The target is the virus protein phiCh1-VP90: MSTDSHPESDIPRDPSAYRATLHFKSRFEDAFDDYNRHLDGEIVRRCITEGELTQQDYHTSLFESVIGGVTYRIVVNPRNGTCVSGFPVAIDWQTALDSGRWTRIQLKEIEEFLDAKPNPRQRY

The starting design is a 93-residue minibinder: GKPKFKGVSKKEVKKLDKEGEKLFKKLEKIIKKNKKKKAIKKGTKLFMKYAEKLGLNDNKIAVLLVFVVRYAEKEGMSDDDIDILFEVYLEII

This is the structural model for those sequences.
Amino acid sequence: MSTDSHPESDIPRDPSAYRATLHFKSRFEDAFDDYNRHLDGEIVRRCITEGELTQQDYHTSLFESVIGGVTYRIVVNPRNGTCVSGFPVAIDWQTALDSGRWTRIQLKEIEEFLDAKPNPRQRY
Amino acid sequence: GKPKFKGVSKKEVKKLDKEGEKLFKKLEKIIKKNKKKKAIKKGTKLFMKYAEKLGLNDNKIAVLLVFVVRYAEKEGMSDDDIDILFEVYLEII
């Protein structure tokens, strides 16, 4: 159901306002898709509560936060209250190695994700 | 300035804006002509073709979605039809 107004100031910062889609859960609770993104619930919560709103539209908002030197972005649809997708967008290698948050293997896998071309059905 | 899409150059943002308009117009026709399940199936094929042609990673696919949805909002597309655009995006992410 559409509404005539959804001011950008109404974008919730409480993670409980957003439901994960079935696709979002399967990609990040299923080990195969999560290995290269290394996304987890803490990252999602921090992006929504503490992150920068880098885009605010009626149906699409983007939250962004740096977690241990890795920048993550979370896509939400605030109109229907869904957490749509999430992915890393950048690594600060010096900060990430110094942070203790990540193993070197994890950072290498995130780097591979950042360099990958889209082939959504064959990401294993 | 604005916007800030970390990992996407200003030149690429401008290109994705233009491609987003083209993609929106084709998706709108698909949505108008088909029932929901078929619209998602056809729309997914089209969106994936755009992502592959343009060599987009997930970050840039999300930026393309932002522009498609903005054009949909500008043209007065219903919330239910915009939900189809998100279902299409979910199939390729």

The site on the target is a surface of strands carrying Val84, Ser85 and Phe87. Around it lie loops bearing His59 and Arg79, helices bearing His23 and Phe113, and a tail containing Pro118 and Pro120. The binder meets this surface mainly through its third and fourth helices, with further contacts from its second helix and N-terminal loop. All structures and binding effects described here are computed, and only experiments could confirm them.

The first trial is L90Q, in the binder's fourth helix, where leucine rests against target His23 and Val84. Predicted affinity increases. Glutamine keeps both contacts and adds hydrogen bonds to target Thr21 and the backbone of Val84, while its own backbone bonds to His23. The amide probably satisfies polar groups that leucine could only cover. This variant becomes the reference, the best design so far, on which subsequent trials are built and judged.

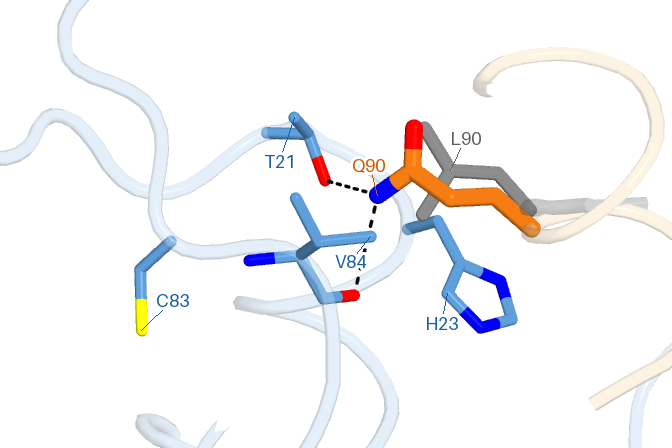
L90Q, with the old side chain in gray, the new one in orange, and target Thr21, His23 and Val84 in blue. Here and below, any dashes link polar atoms that lie close in one sampled model; a bond that most other predictions lack is treated as absent in the text.

N57H changes a binder loop residue that has no lasting contact with the target. The replacement is predicted to be tolerated, without benefit, and is not kept. Histidine touches target Phe113 and Ala116 and bonds to the Phe113 backbone, but binder Asn59 loses contact with target Phe87, which may offset the gain.

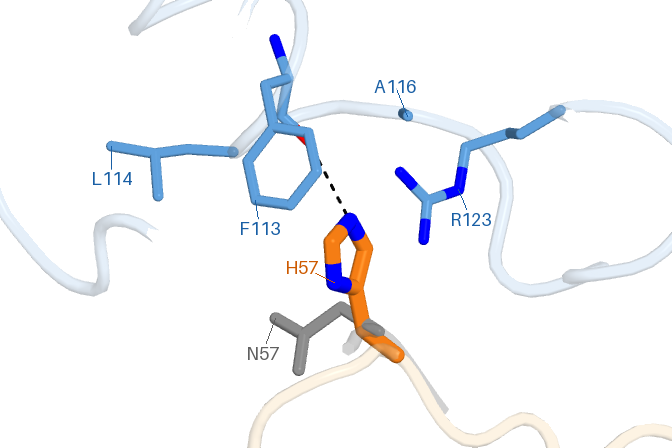
N57H beside target Phe113, Leu114 and Ala116.

In the binder's N-terminal loop, K6P replaces a lysine lying against target Glu64. Predicted affinity is essentially unchanged, and the reference stands. Proline touches the same glutamate, suggesting that the lysine's charge contributes little.

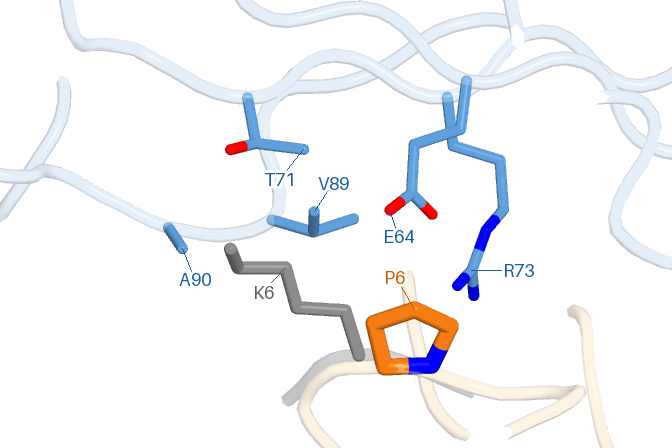
K6P with target Glu64, Thr71 and Arg73.

M48L alters a second-helix methionine of the binder that only grazes target Arg123. It is expected neither to enhance nor to reduce affinity, so methionine stays. Leucine settles against target Pro120, a nonpolar contact that appears to add little.

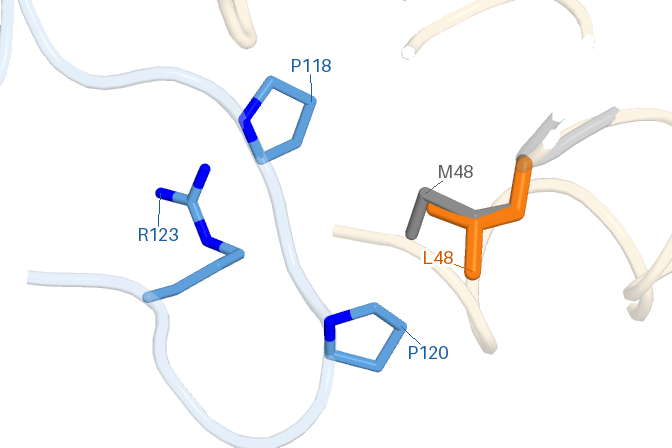
M48L near target Pro118, Pro120 and Arg123.

K6P/A62T combines the loop replacement beside target Glu64 with one in the third helix, where binder Ala62 faces target Phe87. The pair is predicted to be tolerated but brings no advantage and is set aside. Both new residues keep the old partners. Target Phe87 gains contact with binder Ile93 and loses it with binder Asp58 and Asn59, so packing seems merely redistributed.

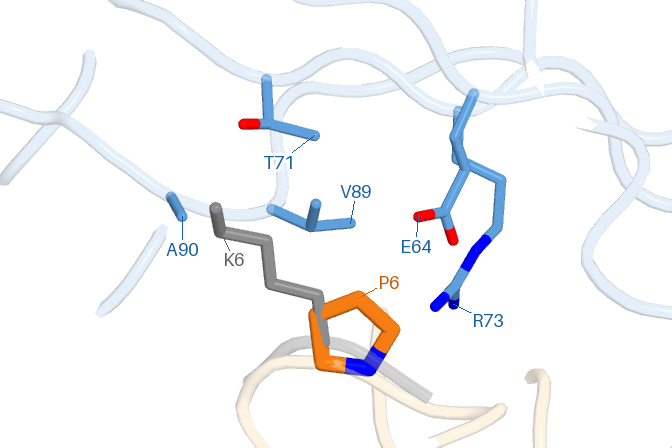
K6P, from K6P/A62T, with target Glu64, Thr71 and Val89.

G7Y/F86Y replaces a binder loop glycine with no steady partner and a fourth-helix phenylalanine seated among target His59, Asn77 and Val84. Predicted affinity decreases sharply, and the pair is dropped. Binder Tyr7 reaches target Thr54, while binder Tyr86 hydrogen-bonds to target Thr60 and the His59 backbone. The binder shifts, gaining loop contacts but losing the salt bridge from its Asp58 to target Arg37. Either enlarged residue could be forcing a less favorable fit.

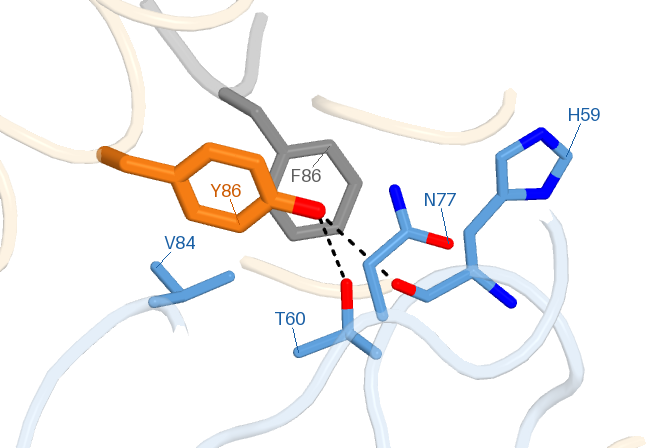
F86Y, from G7Y/F86Y, among target His59, Thr60, Asn77 and Val84.

V69N acts on a third-helix valine of the binder that leans on target His59. This replacement is predicted to be severely damaging and is discarded. No reliable bound arrangement emerges, so there are no new contacts to interpret. Asparagine lacks valine's β-branched shape and brings an amide that is costly to bury, either of which may matter.

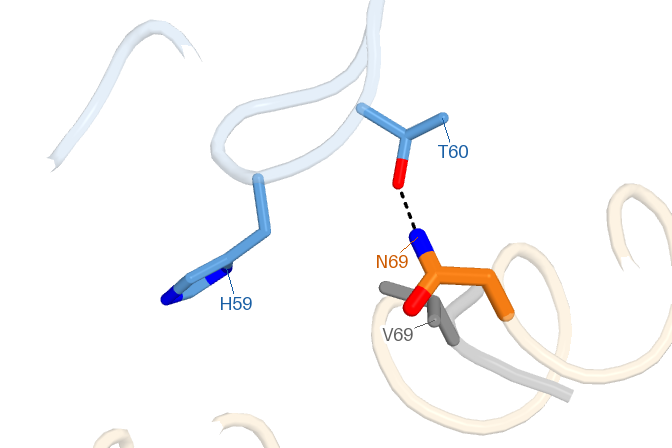
V69N with target His59 and Thr60.

E52D shortens a glutamate in the binder's second helix that brushes target Pro118. Predicted affinity holds level, leaving the reference in place. Aspartate makes similarly faint contact with target Pro120, as befits a peripheral position.

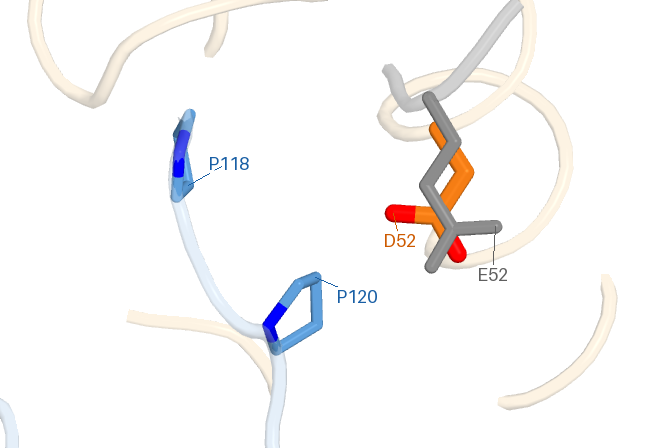
E52D near target Pro118 and Pro120.

D79E lengthens a fourth-helix aspartate of the binder that hydrogen-bonds to target His59 and forms a salt bridge with target Arg79. The change is predicted to be neutral and is not adopted. Glutamate preserves both interactions, although binder Asp83 loses its own bridge to that arginine. A carboxylate of either length apparently serves.

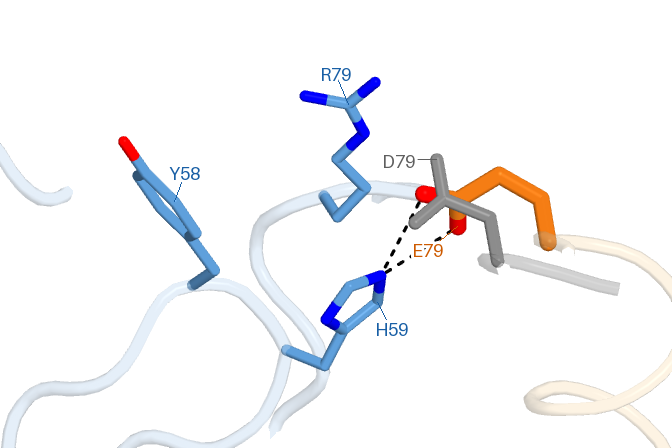
D79E with target Tyr58, His59 and Arg79.

V69Q/F86E replaces two binder residues that touch target His59, the phenylalanine also meeting target Asn77 and Val84. Together they are expected to reduce affinity greatly, and neither is kept. The complex cannot be modelled with confidence. Exchanging nonpolar packing for an amide and a charge plausibly carries a high desolvation cost, though the two effects cannot be separated.

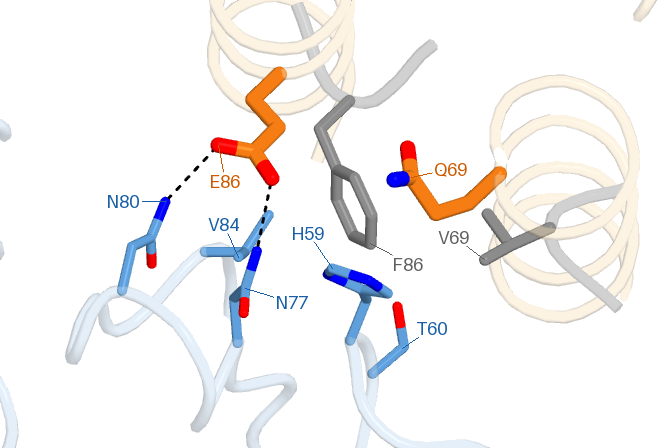
V69Q/F86E with target His59, Thr60, Asn77 and Val84.

F86H/I92Q changes the same phenylalanine along with binder Ile92, whose backbone bonds to target Arg123. A large decrease in predicted affinity follows, and the reference stands. Histidine retains the phenylalanine's neighbors and adds hydrogen bonds to target Thr60, Asn77 and the His59 backbone, while binder Gln92 has no steady contact. The new bonds may not repay the burial of a polar ring, but the loss at position 92 could also contribute.

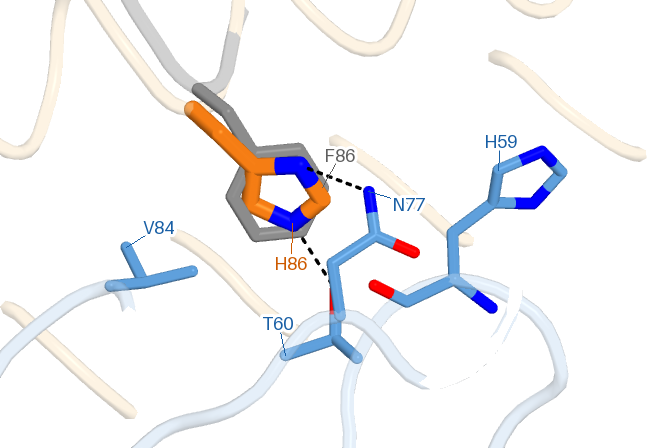
F86H, from F86H/I92Q, among target His59, Thr60, Asn77 and Val84.

D58H lies in the binder's third helix, where aspartate forms a salt bridge with target Arg37 and touches target Phe87 and Phe113. The replacement is predicted to be advantageous. Histidine gives up the salt bridge and lies against target Phe113 and Pro118, whose rings may suit an imidazole better than a carboxylate. D58H joins L90Q in the reference.

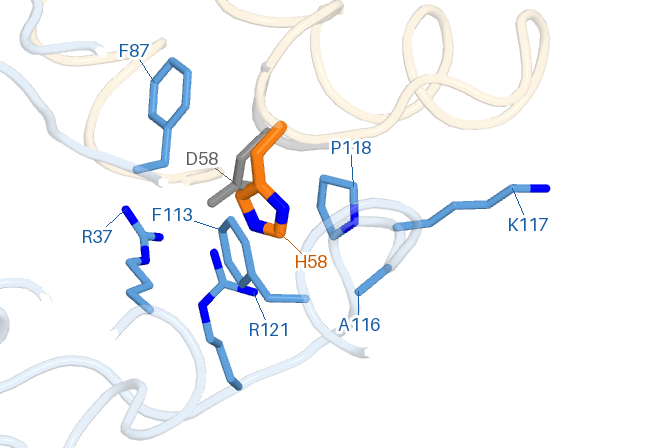
D58H with target Arg37, Phe87, Phe113 and Pro118.

M48E puts a charge in place of binder Met48, which in this reference rests on target Pro118. Predicted affinity scarcely moves, and methionine is retained. Glutamate finds no stable partner, suggesting that the methionine's contact is dispensable.

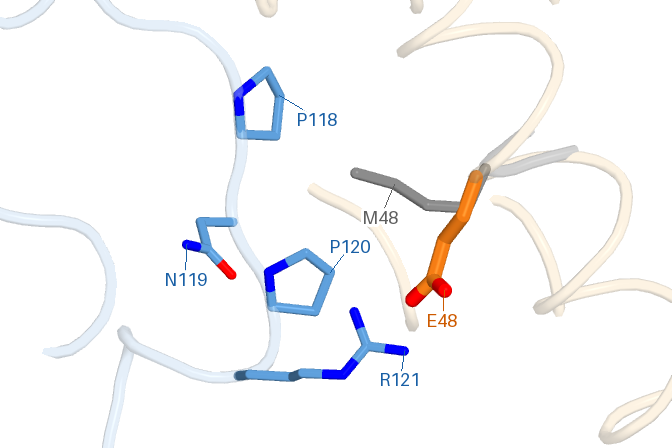
M48E near target Pro118, Asn119 and Pro120.

H58Y/I82L replaces the binder histidine beside target Phe113 and Pro118, and a fourth-helix isoleucine that touches target His59. The combination is predicted to be strongly damaging and is dropped. Tyrosine keeps the histidine's partners and adds target Ala116, while leucine still meets His59. These contacts do not explain the loss, and neither replacement can be singled out.

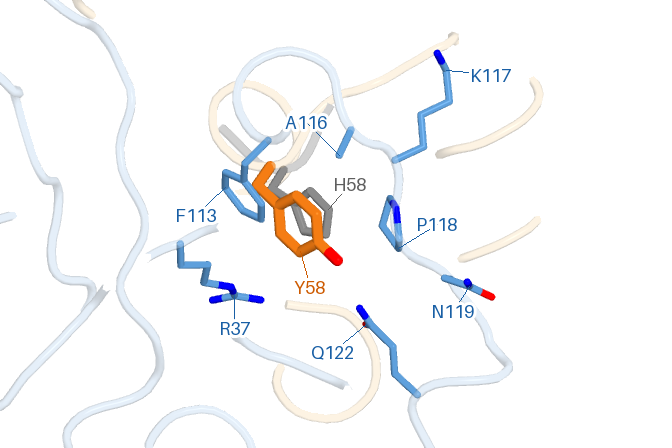
H58Y, from H58Y/I82L, with target Phe113, Ala116 and Pro118.

V69T/I82F changes that isoleucine together with binder Val69, now only lightly touching target His59 and Thr60. This pair is expected to enhance affinity, and both replacements enter the reference. Phenylalanine lies against target His59, while threonine skims target Gln55 and Thr60. Elsewhere, binder His58 gains a bond to the backbone of target Phe113, and binder Thr44 and Asn57 meet target Pro120 and Leu114, respectively. Some N-terminal contacts disappear, as does the bond from binder Asn59 to target Arg73. The aromatic ring may cover His59 more effectively, and threonine, unlike asparagine or glutamine, preserves valine's branching, but the gain can be assigned only to the pair.

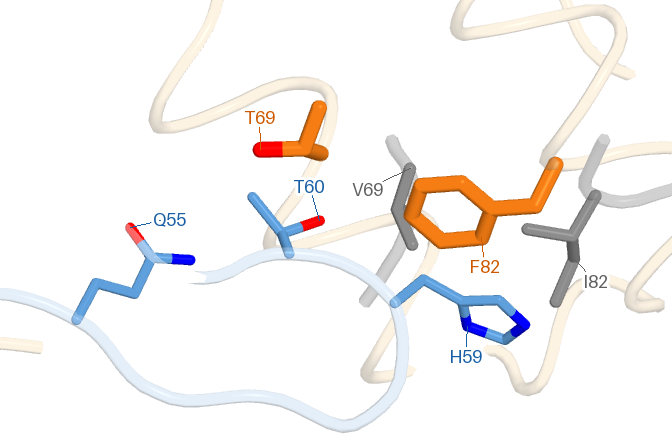
V69T/I82F with target Gln55, His59 and Thr60.

P3L/A51V involves a binder loop proline that grazes target Thr54 and Gln55, and a second-helix alanine just within reach of target Pro118. Predicted affinity stays about the same, so neither is carried forward. Leucine meets target Thr54 and Leu62, and valine sits more firmly on Pro118. Extra packing at these margins seems to count for little.

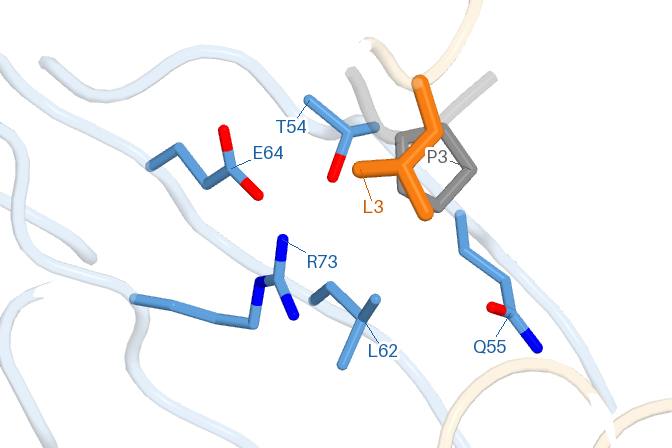
P3L, from P3L/A51V, near target Thr54, Gln55 and Leu62.

K6M/D79P replaces binder Lys6, now against target Ala90, and the binder aspartate that engages target His59 and Arg79. Predicted affinity decreases steeply, and the pair is discarded. Methionine only brushes target Arg73, proline has no steady contact, and the binder shifts, losing bonds from its His58 to the backbone of target Phe113 and Leu114. Proline is the likelier cause, since it removes the carboxylate and can distort a helix, although it is not tested alone.

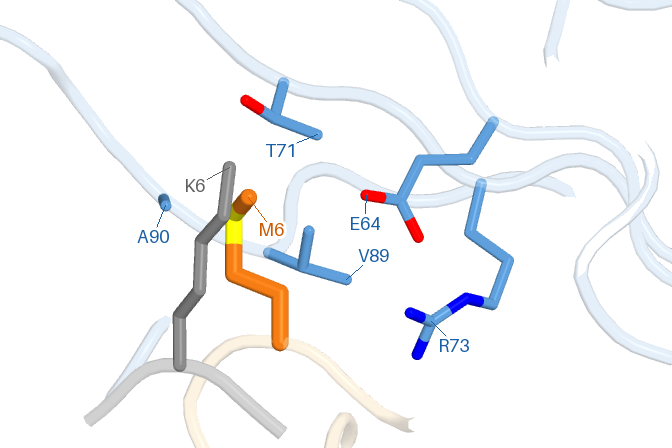
K6M, from K6M/D79P, with target Glu64, Arg73 and Ala90.

M48F introduces a ring where binder Met48 contacts target Pro118 and Pro120. It is predicted to be tolerated, with no gain, and is not kept. Phenylalanine touches target Pro118 and Gln122, but binder Thr44 and His58 lose their contacts with the target prolines, perhaps an even exchange.

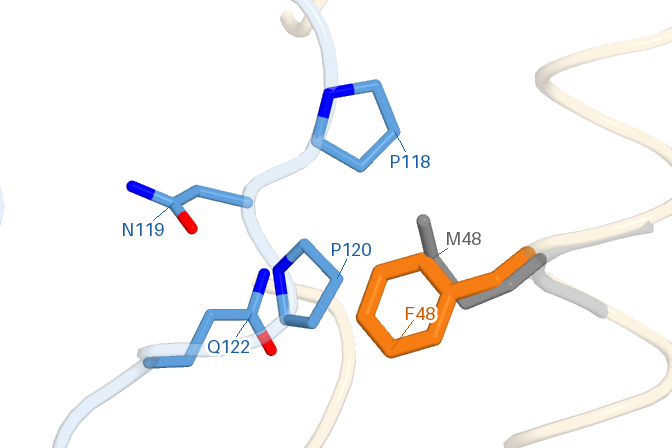
M48F beside target Pro118, Pro120 and Gln122.

The best design overall carries D58H/V69T/I82F/L90Q, with a confidently modelled interface and a predicted affinity far above that of the start: GKPKFKGVSKKEVKKLDKEGEKLFKKLEKIIKKNKKKKAIKKGTKLFMKYAEKLGLNHNKIAVLLVFVTRYAEKEGMSDDDFDILFEVYQEII

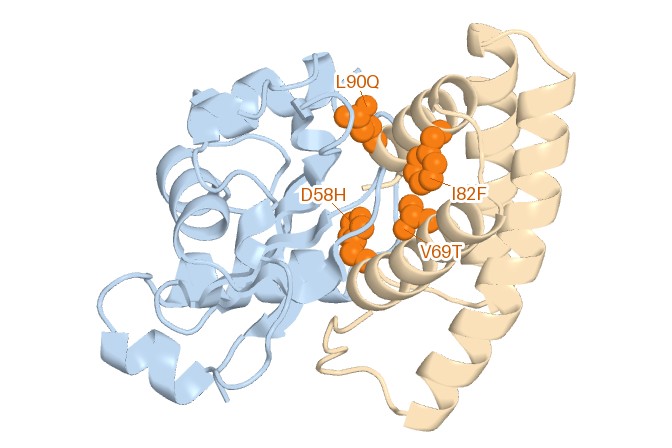
The final complex, with the target in pale blue, the binder in pale orange and the D58H/V69T/I82F/L90Q side chains as orange spheres.

The predictions favor a binder whose third and fourth helices enclose target His59 and extend across the neighboring strands. Around that histidine, the favored binder has phenylalanines at 82 and 86, a small β-branched residue at 69, and a carboxylate at 79 that also reaches target Arg79. Binder Glu73, never varied, adds hydrogen bonds there. Farther along the interface, the predictions favor glutamine at binder position 90, bonding to target Thr21 and the Val84 backbone, and histidine at 58, against target Phe113 and Pro118.

The replacements tried at binder positions 3, 6, 48, 51, 52, 57 and 62 offer no predicted gain, even when they add contacts. The clearest thing to avoid is asparagine at 69. Evidence from paired replacements also argues against glutamine there, polar or charged residues at 86, proline at 79, and tyrosine at 58 combined with leucine at 82. Added hydrogen bonds alone do not ensure higher predicted affinity against this target, and they appear most useful where the existing nonpolar packing is preserved.